Mutating a minibinder against an XRE-family regulator

The target was a DNA-binding transcriptional regulator with an XRE-family HTH domain, from Parafannyhessea umbonata.

Target sequence: MGARKSGGRHKNNLRACREAAGKSQRQLAAIMGVSEKSVSAWETGRVEMKADHLLALANCLGCTPNDLLGYEGDVRMVRVRAYEERYAEIYARLAPNVRDAFETILDATSKSRRPK

Starting binder sequence: SDKIEEAIAGYKEKRSEAREYLRENPGVSRRRARRLRRYIRAINRALRRVRRAQRLIEAGADGDEILAAAFDFIDANFDIIIAVDAINA

In silico complex, binder last:
């Protein structure tokens, strides 16, 4: 289940990262020195984020370029957050044992990393 | 840990209760029976998904594969909640 709804030309996690940082499109546009339309175009995938912008966006939002690009290792937390936001009411209704099992499975994703 | 096993036990209990209700109440409306069967199917999906996640963890599967199993599992639980809401509507 993707985090983006329209366009689909250039999949990315910019909207999720911006929302997690608590910034509006207007606030991000002002910091980046671009129009709100430019931010919207990046978020919808109509315009590709170029490398120079990726680094600046990552720094502005307190994330990494991999987070913005949706690299699988970084996207796990963005996907969990998007799931919660999309189904917040239903998610809150999960039984405690189900939430505990889900969290146990999620914890295992990081513990399955190759050796320390 | 035992958290995954606790969830499995809980699903089995709820499934058994629903199956027994259908057996003991053959006069229940077609609509209600259909909604209960959907509930049972959603529980079966959740059981399959949590057991798959458990097997992947025990096998030391890649973190991305375990993550996909986590989302499949939680998605099945949303179906259970929706089925309960339909029964109670």
């Amino acid at each position: 289940m993707g985090a983006r709804k329209s366009g689909g030309r250039h999949k990315n996690n910019l909207r999720a990262c911006r929302e997690a940082a608590g910034k509006s499109q207007r606030q991000l546009a002002a910091i980046m020195g671009v129009s709100e339309k430019s931010v919207s175009a990046w978020e919808t995938g109509r315009v590709e984020m170029k490398a120079d912008h990726l680094l600046a966006l990552a720094n502005c939002l307190g994330c990494t370029p991999n987070d913005l690009l949706g690299y699988e290792g970084d996207v796990r937390m963005v996907r969990v957050r998007a799931y919660e936001e999309r189904y917040a009411e239903i998610y809150a209704r999960l039984a405690p044992n189900v939430r505990d099992a889900f969290e146990t499975i999620l914890d295992a994703t990081s513990k399955s990393r190759r050796p320390k | 840990s035992d958290k995954i096993e606790e969830a499995i036990a809980g699903y089995k209990e709820k499934r058994s209760e629903a199956r027994e209700y259908l057996r003991e109440n053959p006069g229940v409306s077609r609509r209600r029976a259909r909604r209960l069967r959907r509930y049972i199917r959603a529980i079966n999906r959740a059981l399959r998904r949590v057991r798959r996640a458990q097997r992947l963890i025990e096998a030391g599967a890649d973190g991305d594969e375990i993550l996909a199993a986590a989302f499949d599992f939680i998605d099945a639980n949303f179906d259970i909640i929706i089925a309960v809401d339909a029964i109670n509507a």

None of these binders was made or tested, so every structure and binding effect below is a prediction.

Trial 1 was E6P+G63N+F71L, and predicted affinity stayed about level with the starting design, which remained the parent sequence. In the binder's first helix, P6 gained a backbone hydrogen bond to target N97, and in its third, N63 bonded to the backbone of target T109. The smaller L71, also in helix 3, kept target Y83 but lost R79 and V80, and some packing elsewhere disappeared. The gains and losses may have cancelled.

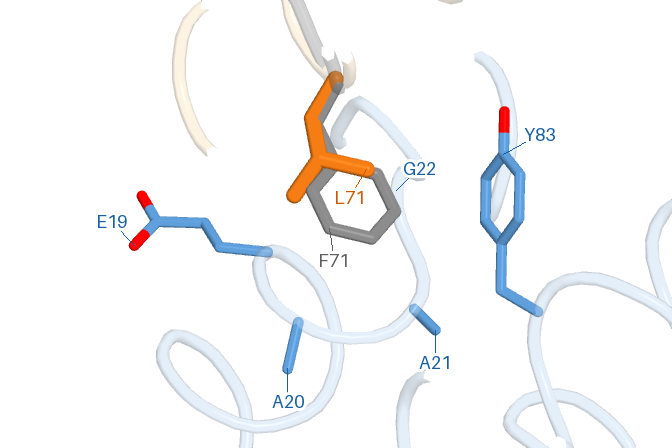
F71L with target E19, A20, A21, G22 and Y83, the old binder laid onto the new pose; close-ups show old side chains in gray, new ones in orange and target residues in blue. These views use one predicted model apiece and draw its polar contacts as dashes; the text counts only contacts that most of the models share.

With A61L+I74R in trial 2, the modelled complex seemed more loosely bound, and no reliable pose emerged. Binder A61, in a loop, had only grazed target S112, whereas I74 in helix 3 had sat against target Y83, L94 and F102. A charge in that hydrophobic patch was the likelier problem, though the mutations were not separated.

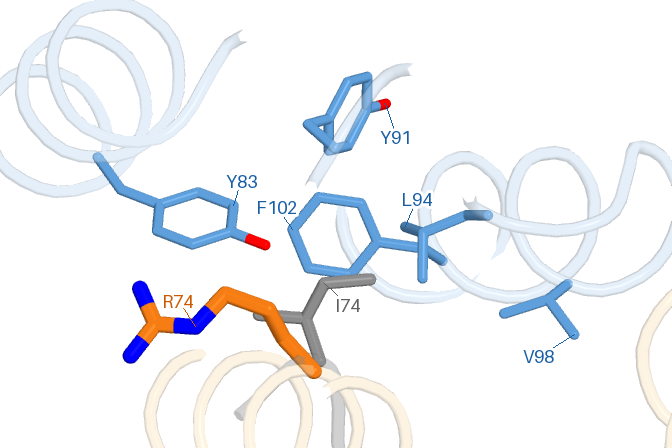
I74R with target Y83, Y91, L94, V98 and F102.

The binder bearing S1A+D62L+I74L, in trial 3, was predicted to stick about as well as the parent sequence. Its loop positions 1 and 62 had little contact before or after. Binder L74 kept target L94 and F102 and traded Y83 for Y87, although its neighbors lost some packing. Leucine apparently preserved enough of isoleucine's greasy bulk, but none of these mutations was kept.

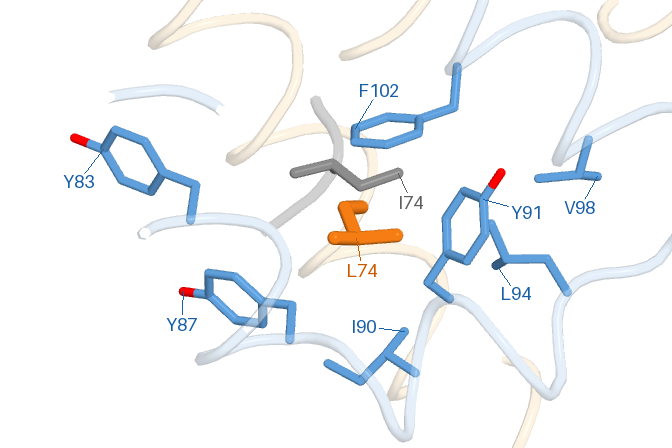
I74L with target Y83, Y87, I90, Y91, L94, V98 and F102.

When the binder underwent F78Y in trial 4, its complex was expected to form more readily. In helix 3, the phenylalanine had touched target Y83, Y87, I90, Y91 and L94. The tyrosine, with its added hydroxyl, kept only I90, and binder I81 lost target L94, so the contacts did not explain the gain. F78Y joined the parent sequence.

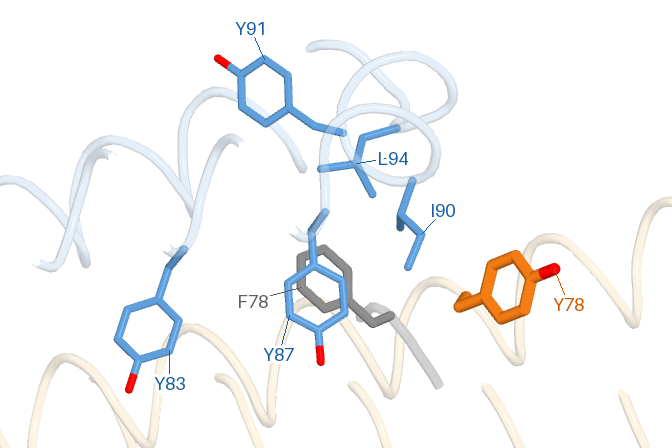
F78Y with target Y83, Y87, I90, Y91 and L94.

For the I82L variant in trial 5, computed affinity was essentially unchanged. Neither side chain at this helix 3 position made steady contact with the target, and the parent sequence retained isoleucine.

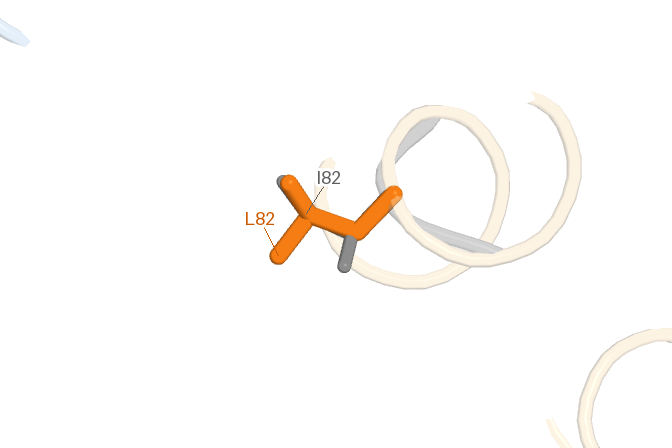
I82L, with the old binder laid onto the new pose and no target residue near enough to draw.

With K3I+F71L in trial 6, the modelled complex seemed about as tightly bound. In helix 1, binder I3 still touched target D100 but could not form lysine's salt bridge. Binder L71 met target Y83 and Y87, as F71 had in this parent sequence, while binder L67 lost target T109. Neither the salt bridge nor the ring looked essential.

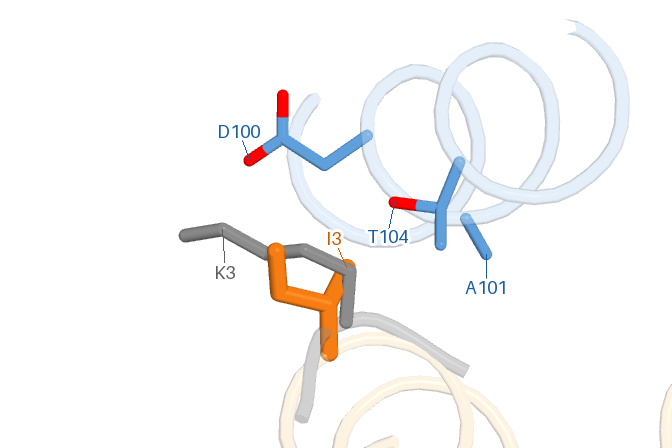
K3I with target D100, A101 and T104.

In trial 7, the binder bearing A70L+N77R was predicted to stick far worse, and it could not be placed with confidence. Both positions lay in helix 3, where A70 had nestled against target F102 and I105, and N77 against target L94 and V98. Leucine may have overfilled a space suited to alanine, arginine may have been a poor match for nonpolar neighbors, or both.

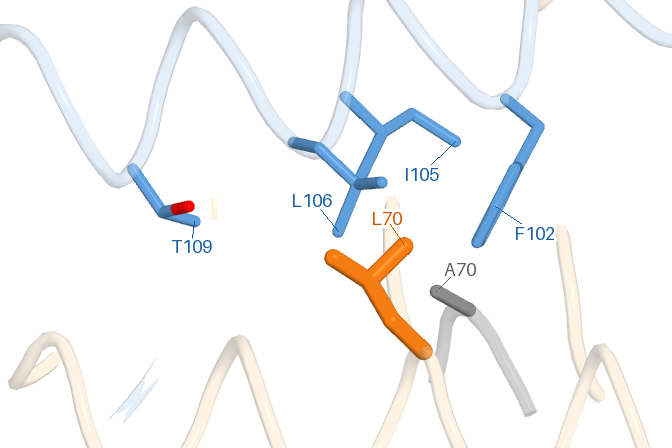
A70L with target F102, I105, L106 and T109.

After F73L+I81Q in trial 8, both in helix 3, the complex was expected to form about as readily. Binder F73 had covered target V98, A101, F102 and I105, while leucine merely brushed I105. However, binder Q81 kept target R93 and added packing on I90 and a hydrogen bond to its backbone, and binder E6 gained a backbone bond to target N97. These may have offset the missing ring.

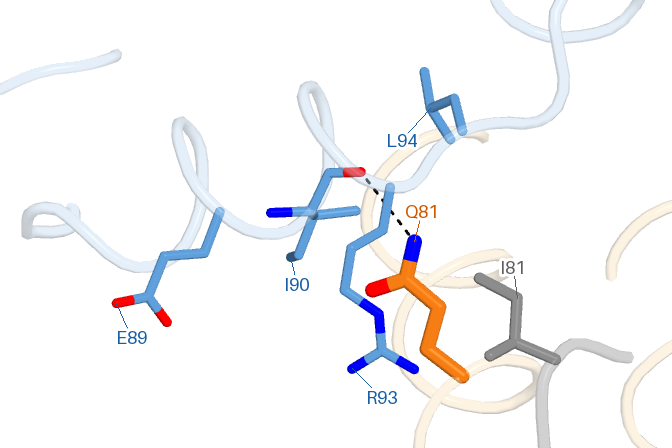
I81Q with target E89, I90, R93 and L94.

For K3N in trial 9, predicted affinity stayed roughly level. The asparagine still lay against target D100, but exchanged the salt bridge for a hydrogen bond to target T104. Elsewhere, binder D64 paired with target R76. As with K3I, a positive charge here seemed dispensable.

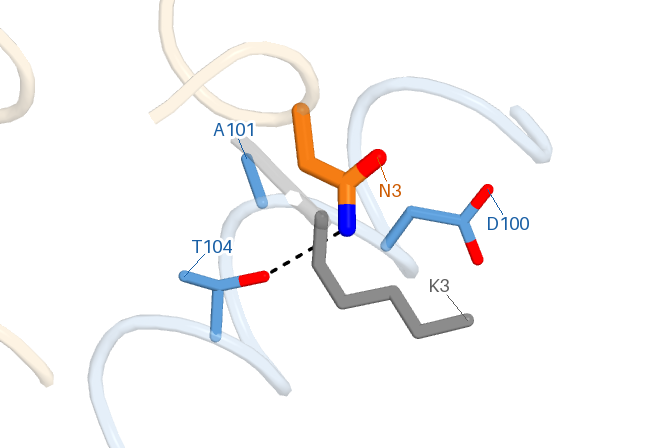
K3N with target D100, A101 and T104.

With I57Y+D64N+L67V in trial 10, the modelled complex seemed looser and had no dependable pose. Binder I57, in helix 2, had rested on target I105 and A108. In helix 3, D64 had formed a salt bridge with target R79, and L67 had touched target R79, V80 and T109. Extra bulk at 57, lost charge at 64 or shorter reach at 67 could each have contributed.

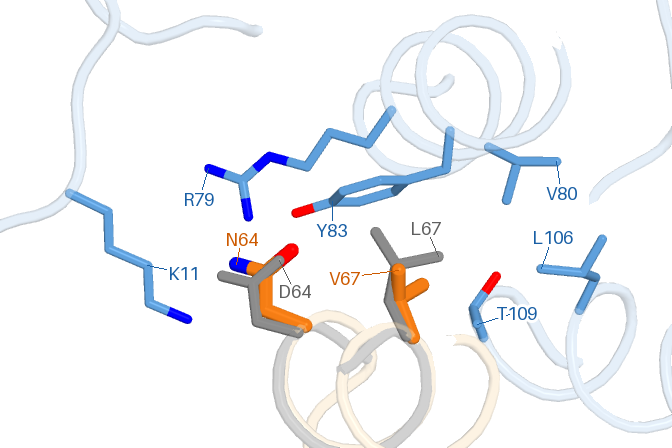
L67V and D64N with target K11, R79, V80, Y83, L106 and T109, the variant laid onto the earlier design's pose.

The binder bearing F71D, in trial 11, was predicted to stick about as well as the parent sequence. The ring's packing against target Y83 and Y87 vanished, aspartate found no steady partner, and binder A70 lost target I105. The contacts did not explain why this cost so little. The parent sequence still carried only F78Y.

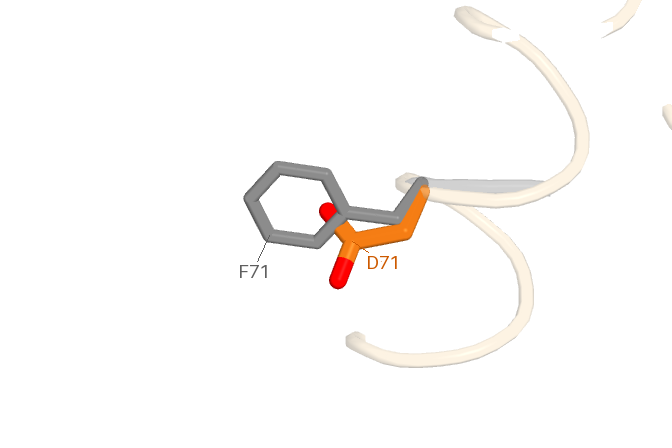
F71D, with the old binder laid onto the new pose and no target residue close enough to show.

When the binder underwent K14D+N77D+I81Y in trial 12, the complex was expected to form more readily. Position 14, in helix 1, had no steady target contact either way, and binder D77 kept target V98 but lost L94. Binder Y81 packed against target R93 as isoleucine had and also hydrogen-bonded to it, while binder D85 lost its salt bridge to that arginine. Tyrosine's ring and hydroxyl plausibly suited arginine, but this trial alone could not assign credit. All three mutations entered the parent sequence.

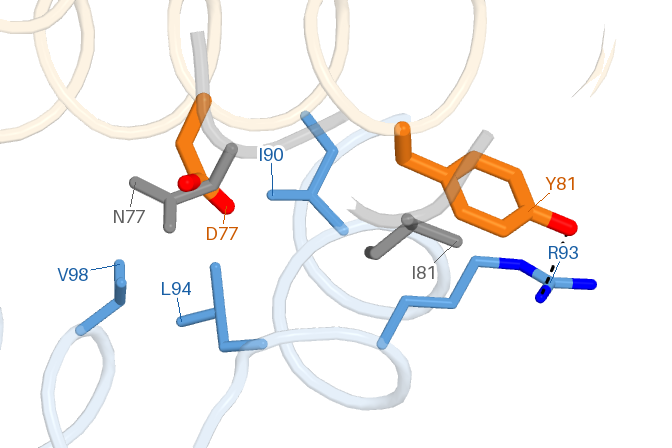
I81Y and N77D with target I90, R93, L94 and V98.

For I4Y+Y11L+D75V in trial 13, predicted affinity fell sharply, leaving no trustworthy pose. In helix 1, binder I4 had touched target T104 and I105, and binder Y11 had touched target V98. In helix 3, D75 had formed a salt bridge with target R86, which valine could not replace. That loss, the resizing of the helix 1 side chains, or both may have been responsible.

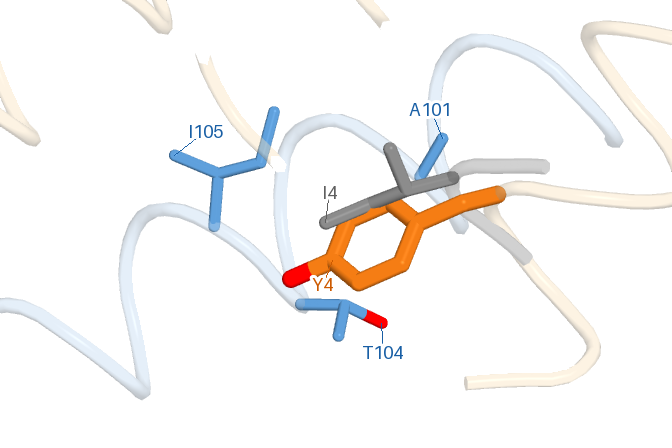
I4Y with target A101, T104 and I105.

With S1Q+D62G+Y78I in trial 14, the modelled complex seemed much more loosely bound, and its geometry was uncertain. The binder's two loop residues had hardly met the target, whereas Y78 had leaned on target I90 and, in this parent sequence, hydrogen-bonded to target E89. Isoleucine lacks both the reach and the hydroxyl, making it the natural suspect, though glycine could also have loosened the loop.

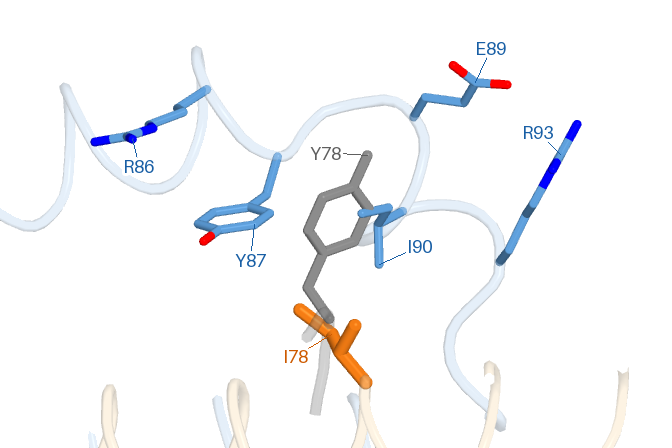
Y78I with target R86, Y87, E89, I90 and R93.

In trial 15, the binder bearing S1T+I66F+I74V was predicted to stick far worse, and no convincing pose was found. Binder S1 had been peripheral, but in helix 3, I66 had contacted target T109, and I74 had fitted among target Y87, I90, L94 and F102. Both replacements there were still hydrophobic, so shape may have been the issue, with crowding at 66 or a gap at 74.

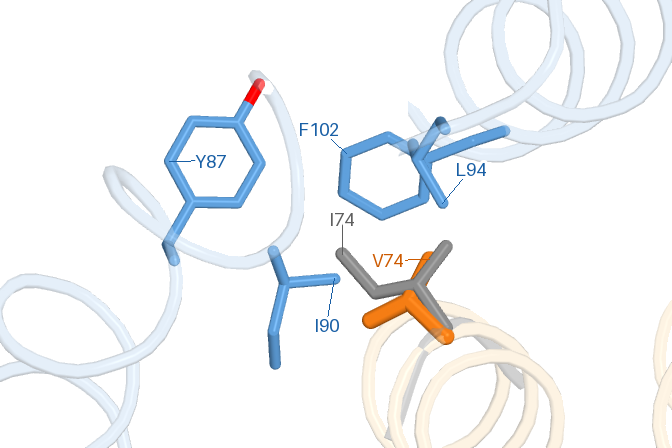
I74V with target Y87, I90, L94 and F102.

After Y81D in trial 16, the complex was expected to form less readily. The tyrosine had both packed against and hydrogen-bonded to target R93, while the short aspartate scarcely reached it. This single mutation suggested that an opposite charge was no substitute for a side chain long enough to lie along the arginine.

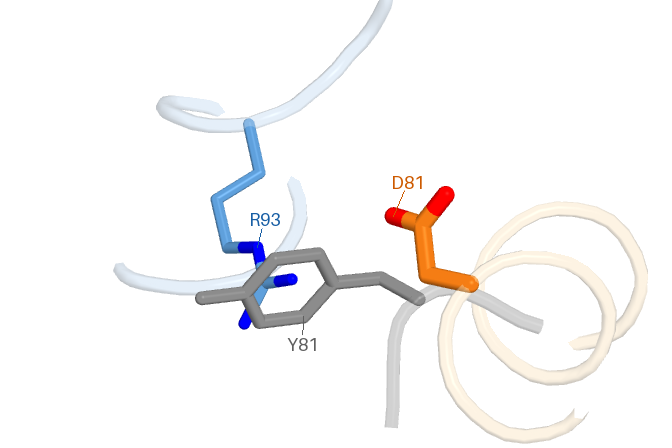
Y81D with target R93.

For I57W+Y81N in trial 17, computed affinity fell. Binder W57 kept target I105 and A108 and added T104, while binder N81 touched target R93 without the hydrogen bond. Binder D85 regained its bridge to R93, and Y78 picked up packing on target E89, yet these additions were not enough. Losing Y81 fitted the previous result, although tryptophan's bulk may also have hurt.

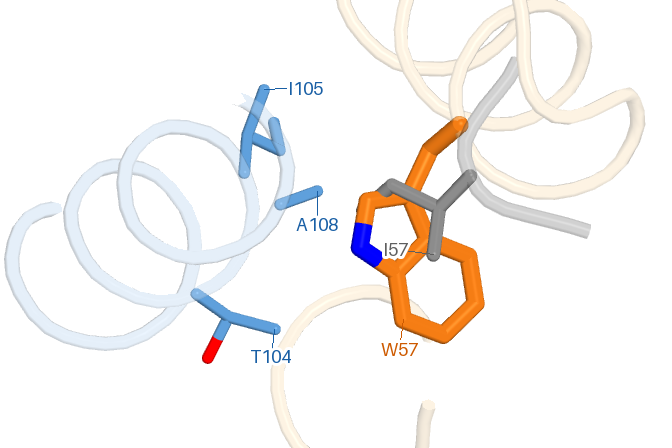
I57W with target T104, I105 and A108.

With D77R+Y81N in trial 18, the modelled complex seemed far looser and lacked a reliable pose. Binder D77 had touched target V98, and Y81 had held target R93. Beyond the loss of tyrosine, a long, positive side chain at 77 may have fitted poorly. Both variants with arginine there fared very badly, though each carried a second mutation.

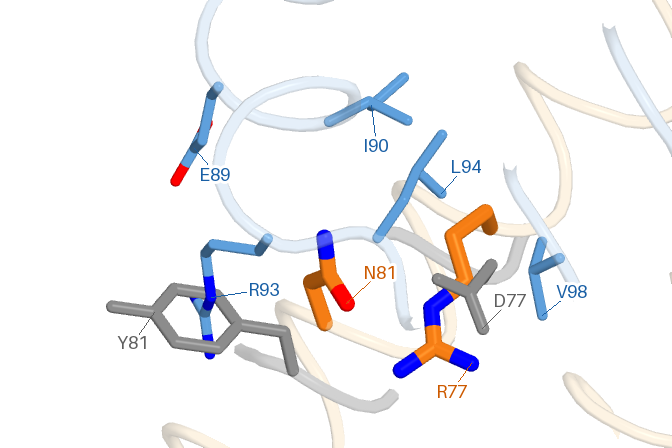
D77R and Y81N with target E89, I90, R93, L94 and V98.

The binder bearing L67M+I82L, in trial 19, was predicted to stick far better than the parent sequence. Binder L67 had touched only target T109, whereas the longer, more flexible methionine also reached target Y83 and L106. Position 82 still made no steady contact, and I82L alone had been neutral in an earlier background, so L67M probably drove the gain by filling this largely hydrophobic patch. Both mutations were kept.

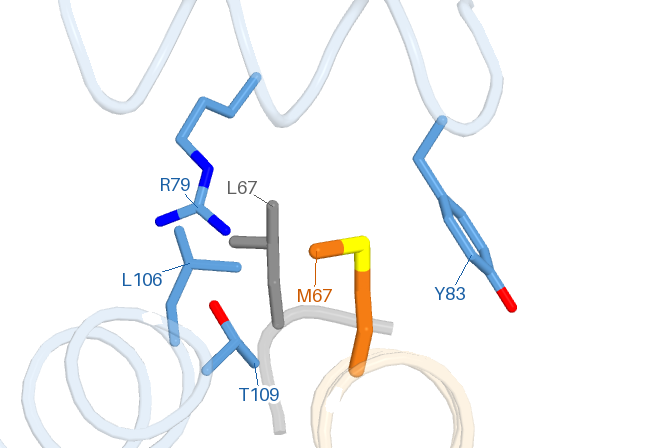
L67M with target R79, Y83, L106 and T109.

That variant, K14D+L67M+N77D+F78Y+I81Y+I82L relative to the start, was the best overall. It had a confidently modelled interface and was predicted to bind far better than the starting design.

Final binder sequence: SDKIEEAIAGYKEDRSEAREYLRENPGVSRRRARRLRRYIRAINRALRRVRRAQRLIEAGADGDEIMAAAFDFIDADYDIYLAVDAINA

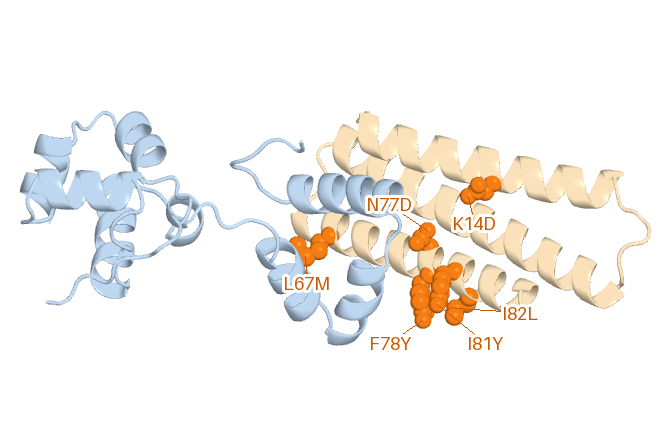
The whole final complex, with the target in pale blue, the binder in pale orange and side chains that differ from the start as orange spheres.

The predictions favored a binder whose third helix laid a closely fitted hydrophobic face against the target's helices. That meant methionine at binder position 67 for target Y83, L106 and T109, a small alanine at 70 against target F102 and I105, and isoleucine or leucine at 74 for target Y87, L94 and F102. Binder I4, Y11, A53, I57, I66 and F73 extended the packing along the target from V98 to T109. At the polar edge, the predictions favored tyrosines at binder positions 78 and 81, beside target I90 and R93 respectively, and the best design kept an aspartate at 75 opposite target R86. Binder positions 3 and 71 were tolerant when varied, although F71 packed broadly in the final complex.

The predictions disfavored short polar replacements for binder Y81. On the weaker evidence of combined mutations, they also argued against arginine at 74 or 77, larger residues at 4, 57, 66 or 70, smaller ones at 11, 67, 74 or 78, and removing the charge at 75.